Mutating a nanobody against a bacterial lumazine-binding protein

The target is a bacterial lumazine-binding protein, with the sequence: MTEREQVLAVVQGYFDALYNGSVEGFRAIFHPQAQLFTAEGGNEAALDFESYMQRVAGRVAPASRNDQRFDEVVSATIASPTTAHVRVKDALAPNHFVDELLLVKFADGWKIVCKAYAYNNAARAG

The starting nanobody, numbered sequentially like the target, is: QVQLQESGGGLVQAGGSLRLSCAASGSSIRYATVGWYRQAPGKQREFVAISLGGYTDYAGSVKGRFTISRDNAKNTVYLQMNSLEPEDTAVYYCNVYKGGTGYWGQGTQVTVSA

The two are predicted to dock like this:
Amino acid sequence: MTEREQVLAVVQGYFDALYNGSVEGFRAIFHPQAQLFTAEGGNEAALDFESYMQRVAGRVAPASRNDQRFDEVVSATIASPTTAHVRVKDALAPNHFVDELLLVKFADGWKIVCKAYAYNNAARAG
Amino acid sequence: QVQLQESGGGLVQAGGSLRLSCAASGSSIRYATVGWYRQAPGKQREFVAISLGGYTDYAGSVKGRFTISRDNAKNTVYLQMNSLEPEDTAVYYCNVYKGGTGYWGQGTQVTVSA
Repeated sequence: MTEREQVLAVVQGYFDALYNGSVEGFRAIFHPQAQLFTAEGGNEAALDFESYMQRVAGRVAPASRNDQRFDEVVSATIASPTTAHVRVKDALAPNHFVDELLLVKFADGWKIVCKAYAYNNAARAG
Repeated sequence: QVQLQESGGGLVQAGGSLRLSCAASGSSIRYATVGWYRQAPGKQREFVAISLGGYTDYAGSVKGRFTISRDNAKNTVYLQMNSLEPEDTAVYYCNVYKGGTGYWGQGTQVTVSA
């Protein structure tokens, strides 16, 4: 598999983990020291990966409600053999998001090391 | 389990066009990564096109001439091939990556005569 194919496999795993509320799915694709940030809409947060997993475990999974998915890859850039950026759109109904995913290739594969996200029009309920 | 069947291959003159189809069954491709690969005689299978979530990318040799698309309602992946060259002659394979597993079709032959 090319680096682009491997990065897209991680992104697909991200969309699936988000939809299924799967802590195990996120652990497979995030670096354990990953950081998550948002500041838009009065929802400032700076989360380490384990705090993010606590939020995932504490919410109702979109799959359990049979929510519509809005998975979109806006762009994917392989900046070097070991660094990538992917901009995606996704939803946790009724909210839609733009996520900036920063990825690094480690000895055990590509991992998300940072997610920076913002609401993408909260009135766009699925 | 995803099962894939390619069609639309054939013999075409250089400069011509073909549209390949890949019908998927057993599971939806709506949120899957889909792709096209090709293998010429005596060569390794090589990347042609990939798509996930509206994003597409192509091998440099086909960029601008080939277009990957999908119709989720028909559970089908397409490859539109324009301005075909003899160097495009190969068996073309559909690929679907879903749930951590890659699925392959049996391939369809494309032959481009000079």

All structures and binding effects described here come from computation, not from measurement.

The first round mutates G to L at position 102 of the binder, in CDR3, where the glycine makes no lasting contact with the target. Predicted affinity after this mutation stands above that of the starting design. The leucine makes no lasting contact either, although the binder's T33 gains a backbone hydrogen bond to the target's Q12. The benefit may be indirect, perhaps through a less flexible loop. This variant becomes the working design.

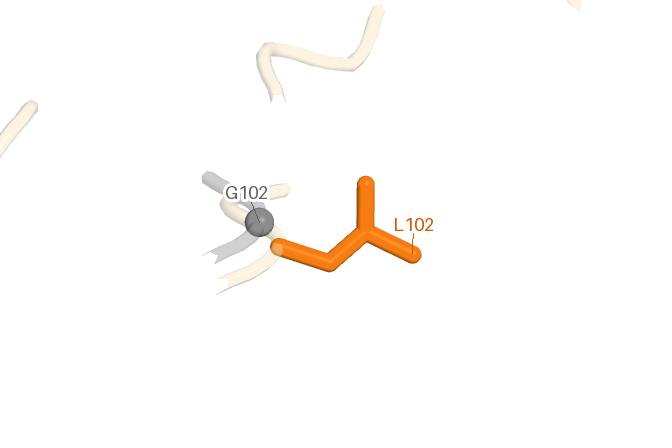
G to L at position 102, with no target residue near enough to draw; close-ups show old side chains in gray, new ones in orange and target residues in blue. Only one of the repeated predictions is pictured each time, with dashes for its possible hydrogen bonds; some don't hold up in repeat predictions, and the text doesn't count them.

The second round combines I to P at position 50, G to R at position 54 and Y to A at position 97. I50 rests on the target's E5 and L8, G54 grazes its V73, and Y97 lies against its A9 while making a backbone hydrogen bond to its Q12. With these mutations, the binder is expected to bind far less tightly. No reliable complex emerges, and the set is discarded. Backbone strain, crowding and lost packing are all plausible causes, but cannot be separated.

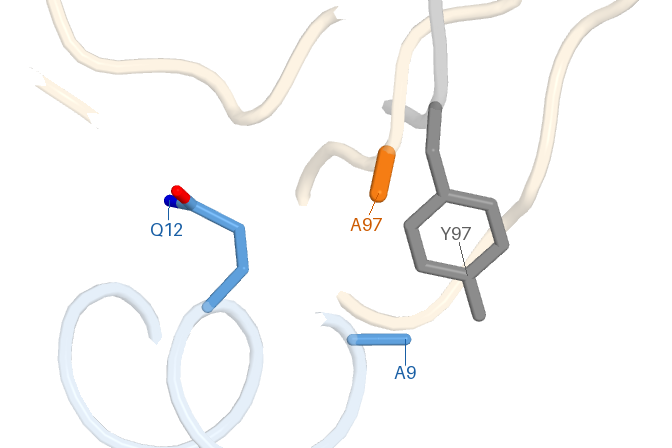
Y to A at position 97, with target residues A9 and Q12.

The third round makes Y to H at position 31, Y to F at position 55 and D to E at position 57. Y31 leans on the target's R69. Y55 hydrogen-bonds to the target's R4 and covers L8, V73, S75 and A76, while D57 forms a salt bridge with that same arginine. The predicted outcome is essentially no change in affinity, so the working design stays. All three positions keep their packing, but the hydrogen bond and salt bridge to R4 disappear, suggesting that these polar links are dispensable.

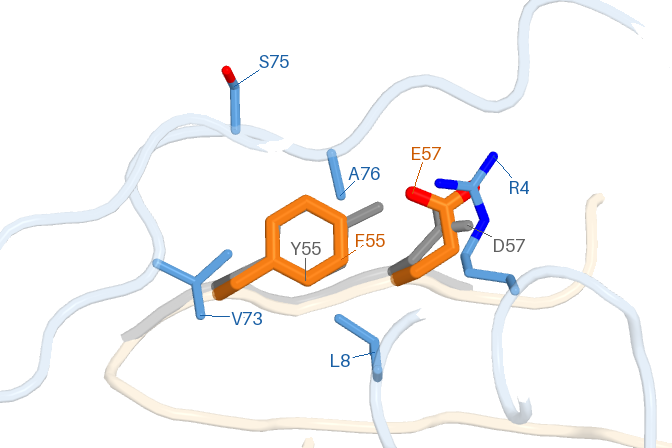
Y to F at position 55 and D to E at position 57, with target residues R4, L8, V73, S75 and A76.

The fourth round takes Y to H at position 31 alone, replacing the CDR1 ring that meets the target's R69. If the binder undergoes this mutation, its complex is predicted to form about as readily. Histidine packs against R69 too, so either ring apparently serves. Y31 remains for now.

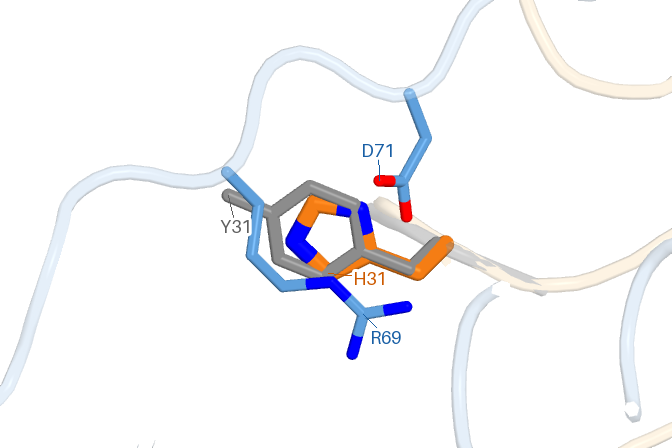
Y to H at position 31, with target residues R69 and D71.

The fifth round alters CDR2 with L to I at position 52, G to A at position 53 and D to G at position 57. L52 sits among the target's L8, V11, Q12 and V73, G53 hydrogen-bonds backbone to backbone with V73, and D57 pairs with the target's R4. This variant's predicted affinity sinks far below that of the working design, and it is dropped with no dependable binding geometry. Added bulk near the backbone may disturb the pairing with the target's strand, though no single mutation can be blamed.

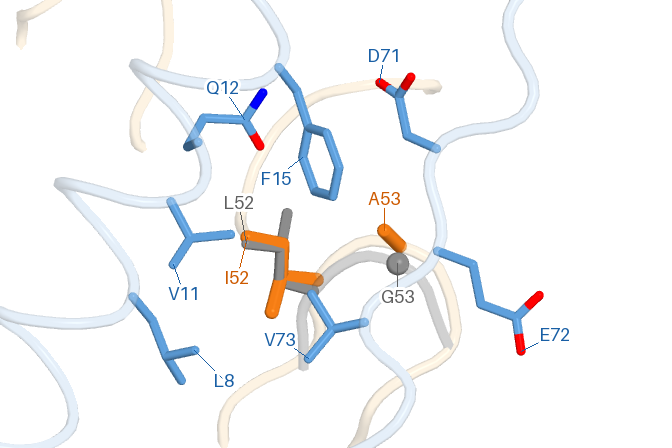
L to I at position 52 and G to A at position 53, with target residues including L8, V11, Q12 and V73.

The sixth round introduces G to T at position 54, where the glycine only brushes the target's V73. Bearing this substitution, the binder is predicted to bind much less strongly, and the mutation is rejected. The complex cannot be modelled with confidence, as in the earlier variant carrying R54. Glycine probably permits a CDR2 turn that other residues strain, so a position with little contact can still matter.

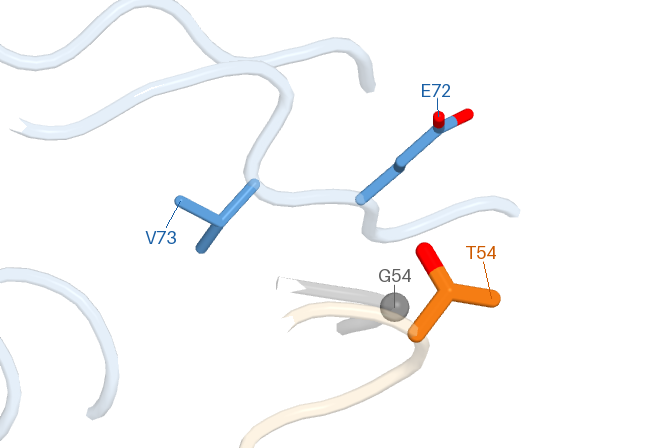
G to T at position 54, with target residues E72 and V73.

The seventh round mutates Y to D at position 55, replacing the ring that spans the target's L8, V73, S75 and A76 and hydrogen-bonds to R4. Computed affinity afterwards stands far below that of the working design, which keeps Y55. No credible complex is found. Since phenylalanine was tolerated, the ring seems to matter more than the hydroxyl, and a short, charged side chain is a poor cover for this largely nonpolar patch.

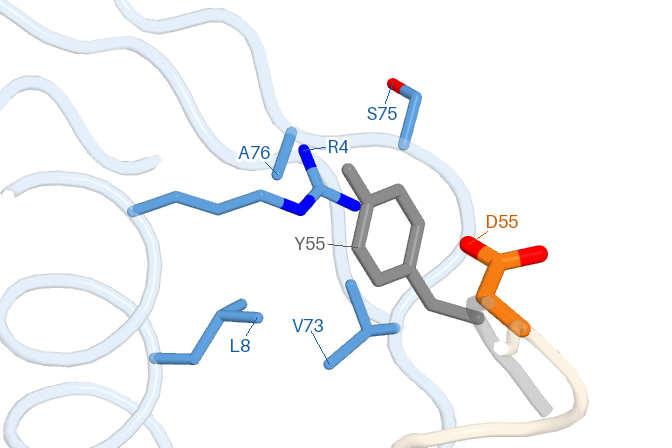
Y to D at position 55, with target residues R4, L8, V73, S75 and A76.

The eighth round makes G to I at position 99, a CDR3 site that scarcely reaches the target's Q12. With this mutation, the binder is expected to bind less tightly, and it is not kept. Isoleucine has the same marginal contact, so the contacts do not explain the loss; a bulky, branched residue may simply suit the loop badly.

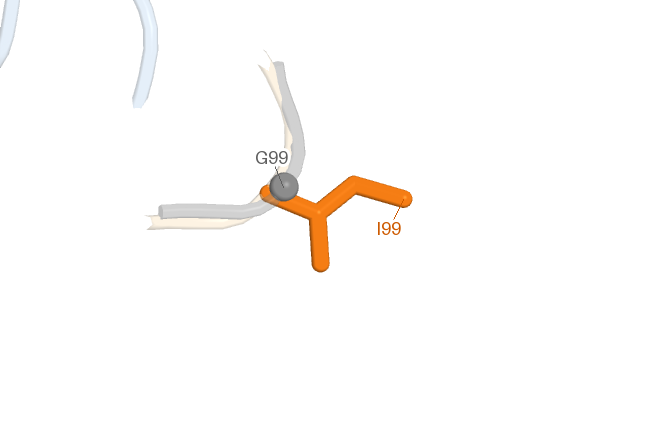
G to I at position 99, with no target residue near enough to draw.

The ninth round combines Y to H at position 31, T to L at position 33 and G to S at position 99. Y31 rests on the target's R69, T33 hydrogen-bonds to its Q12, and G99 grazes that glutamine. The predicted outcome is a large gain of affinity, and all three mutations enter the working design.

L33 trades hydrogen bonds for packing on the target's helix at L8, A9 and Q12. H31 keeps R69 and adds a hydrogen bond to the target's D71 and a backbone one to Q12, while S99 makes a backbone hydrogen bond to the target's D16. The binder's L52 now reaches the target's F15, although Y97 loses its bond to Q12. Better nonpolar coverage of the helix is a plausible cause. H31 alone was neutral, but the shares of L33 and S99 remain unresolved.

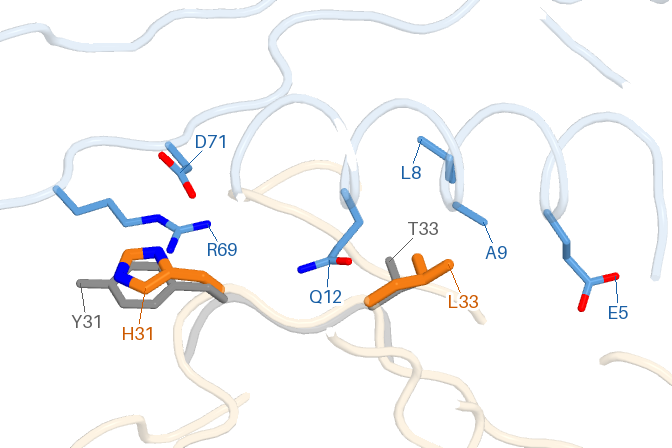
T to L at position 33 and Y to H at position 31, with target residues including L8, A9, Q12, R69 and D71.

The tenth round mutates I to V at position 50, which lies against the target's E5 and L8. If the binder undergoes this mutation, its complex is predicted to form more readily, and V50 is carried forward. Valine keeps both contacts, while the binder's F47 gains the target's T2 and L102 gains its M1. The smaller side chain may let the target's N-terminal end settle closer.

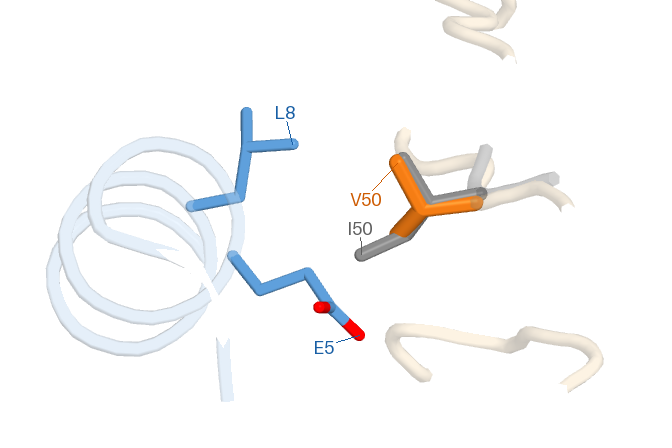
I to V at position 50, with target residues E5 and L8.

The eleventh round makes L to F at position 52, in the pocket lined by the target's L8, V11, Q12, F15 and V73. The variant's affinity probably stays level with that of the working design, so L52 is retained. Phenylalanine touches the same residues. Elsewhere, the binder's Y55 hydrogen-bonds to the backbone of the target's A76, and Y97 gains contacts with the target's M1 and Q12, without net benefit. Leucine apparently fills the pocket well enough.

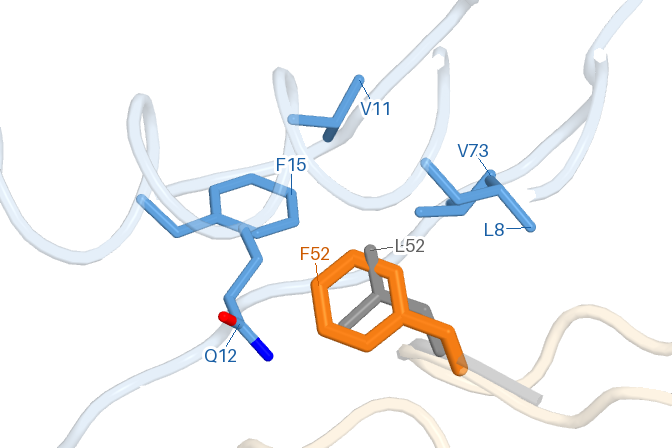
L to F at position 52, with target residues L8, V11, Q12, F15 and V73.

The twelfth round combines A to N at position 32, L to Y at position 52 and Y to N at position 55. A32 hardly meets the target's Q12, L52 occupies the pocket, and Y55 covers the target's R4, L8, V73, S75 and A76. Bearing these substitutions, the binder is predicted to bind far less strongly, and they are discarded. N32 stays peripheral, and N55 only hydrogen-bonds to the backbone of V73. Y52 hydrogen-bonds to R4 and loses V11, Q12 and F15, while the binder's V50 comes away from the target's helix. The new hydrogen bonds apparently cannot repay the lost packing.

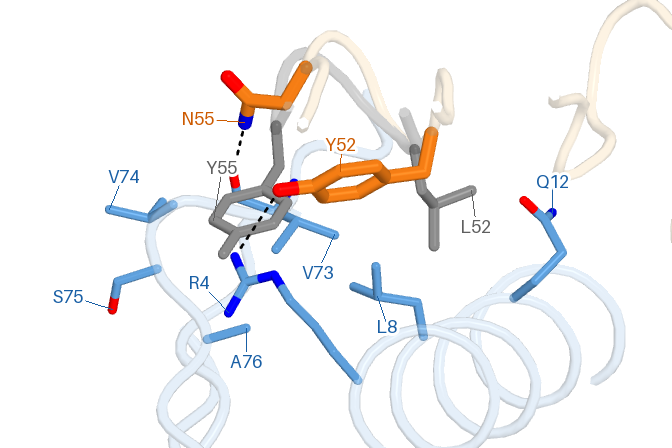
L to Y at position 52 and Y to N at position 55, with target residues including R4, L8, V73, S75 and A76.

The thirteenth round introduces A to L at position 32, on the fringe of the target's Q12. Predicted affinity after this mutation stands about level with that of the working design, which keeps A32. Leucine remains marginal, and backbone hydrogen bonding to Q12 shifts from the binder's H31 to L33 and Y97. The extra bulk seems to find nothing to cover.

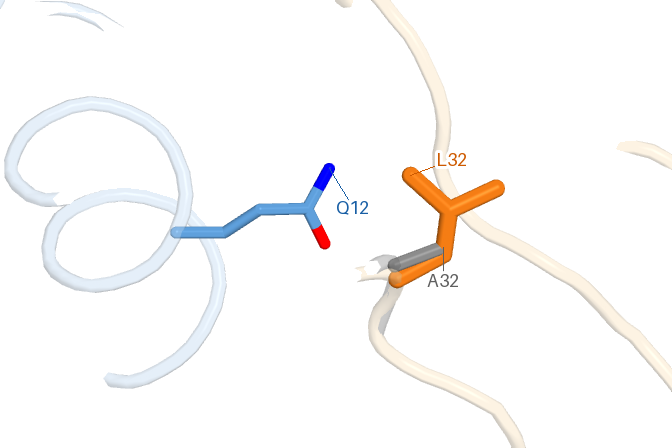
A to L at position 32, with target residue Q12.

The fourteenth round mutates L to D at position 102, where the leucine now rests on the target's M1. With this mutation, the binder is expected to bind much less tightly, and L102 stays. Aspartate holds no stable contact, and the binder's V50 loses the target's E5. A negative charge is probably unwelcome beside the methionine and the acidic start of the target's helix.

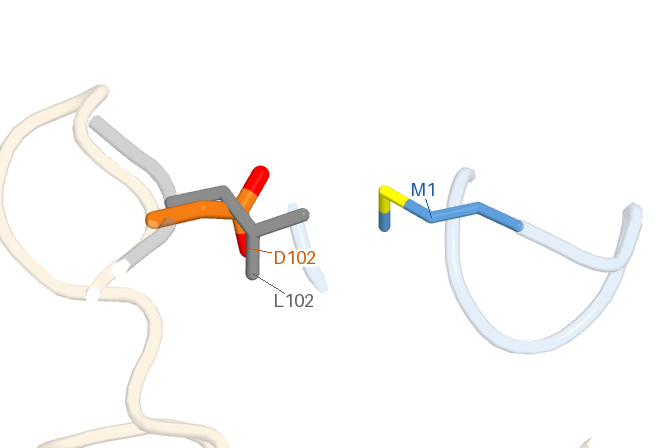
L to D at position 102, with target residue M1.

The fifteenth round makes K to Q at position 98, a CDR3 residue that only skims the target's Q12. The predicted outcome is no appreciable change in affinity, and K98 is kept. Glutamine is equally peripheral, suggesting that the positive charge contributes little.

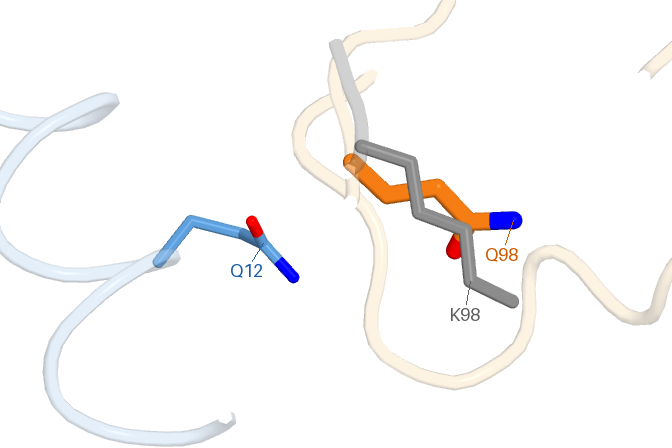
K to Q at position 98, with target residue Q12.

The sixteenth round introduces L to Q at position 52, amid the target's L8, V11, Q12, F15 and V73. If the binder undergoes this mutation, its complex is predicted to form far less readily, so it is rejected. Glutamine hydrogen-bonds to Q12 and the backbone of L8 and still touches V73, but loses V11 and F15. Burying an amide costs it its bonds to water, and the new ones probably cannot also offset the lost nonpolar contact.

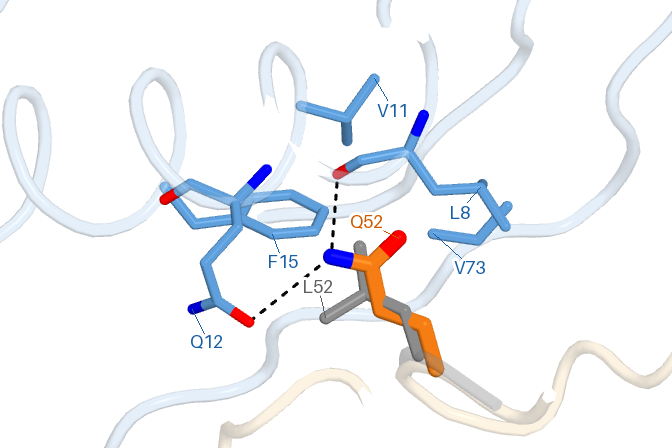
L to Q at position 52, with target residues L8, V11, Q12, F15 and V73.

The seventeenth round takes L to Y at position 52 alone, replacing the leucine in that same pocket. This variant's affinity probably stays level with that of the working design, which is unchanged. Tyrosine keeps all of leucine's partners and brings the same extra contacts elsewhere as phenylalanine. The loss in the twelfth round therefore seems to require the accompanying mutations, most plausibly removal of the ring at position 55.

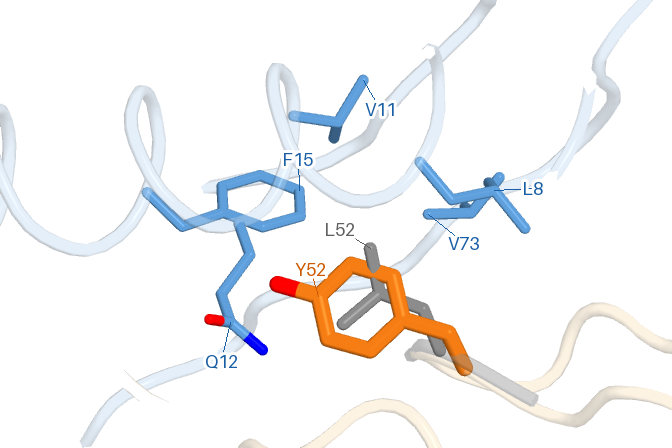
L to Y at position 52, with target residues L8, V11, Q12, F15 and V73.

The eighteenth round mutates L to Y at position 33, where the leucine lies on the target's L8 and A9. Bearing this substitution, the binder is predicted to bind much less strongly, and L33 is retained. No trustworthy complex is obtained. The space against the helix accepts threonine or leucine but is probably too tight for tyrosine.

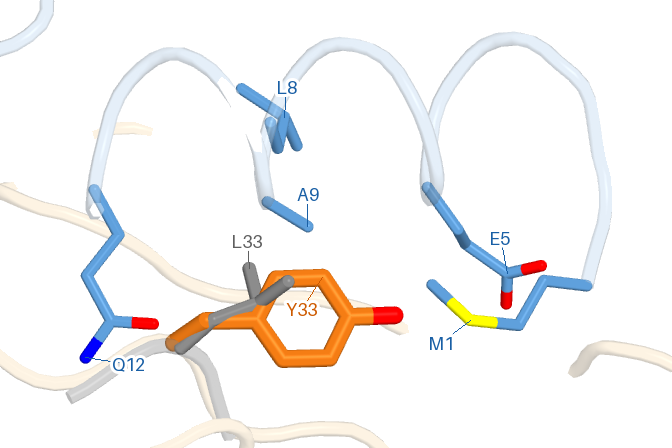
L to Y at position 33, with target residues M1, E5, L8, A9 and Q12.

The best design overall is that of the tenth round, carrying H31, L33, V50, S99 and L102. Its interface is modelled with confidence, and its predicted affinity is far above that of the start. Its sequence is: QVQLQESGGGLVQAGGSLRLSCAASGSSIRHALVGWYRQAPGKQREFVAVSLGGYTDYAGSVKGRFTISRDNAKNTVYLQMNSLEPEDTAVYYCNVYKSGTLYWGQGTQVTVSA

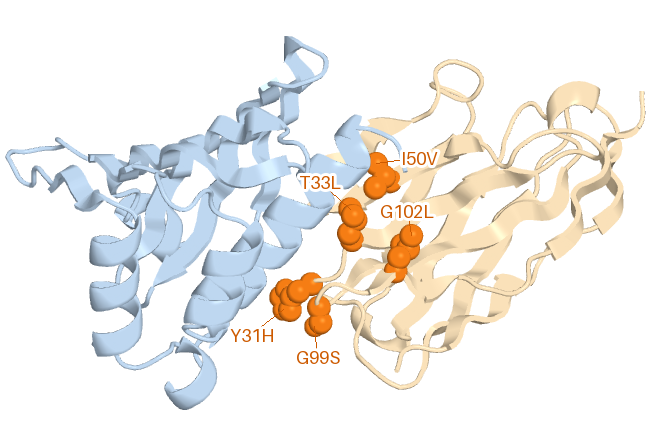
The final complex, with the target in pale blue, the binder in pale orange and side chains that differ from the start as orange spheres.

The predictions favor a binder that covers the target's N-terminal helix and neighboring strand with well-fitted nonpolar side chains. Binder position 52 needs leucine or an aromatic ring in the pocket between the target's L8, V11, F15 and V73, and position 55 needs an aromatic ring over L8, V73, S75 and A76. Modest aliphatic residues suit the helix face, with leucine at 33 and valine at 50, and leucine at 102 suits the target's M1. Glycine is favored at 54 and is the safest choice at 53, whose backbone pairs with the target's V73.

Around this core, the binder's Y37 and F47 meet the target's E5, Y97 meets A9, D57 meets R4, and a ring at 31 meets R69. Positions 32 and 98 show some latitude, while 99 appears to prefer a small residue. The predictions argue against aspartate at 55 or 102, tyrosine at 33, and trading the nonpolar packing at 52 and 55 for hydrogen bonds.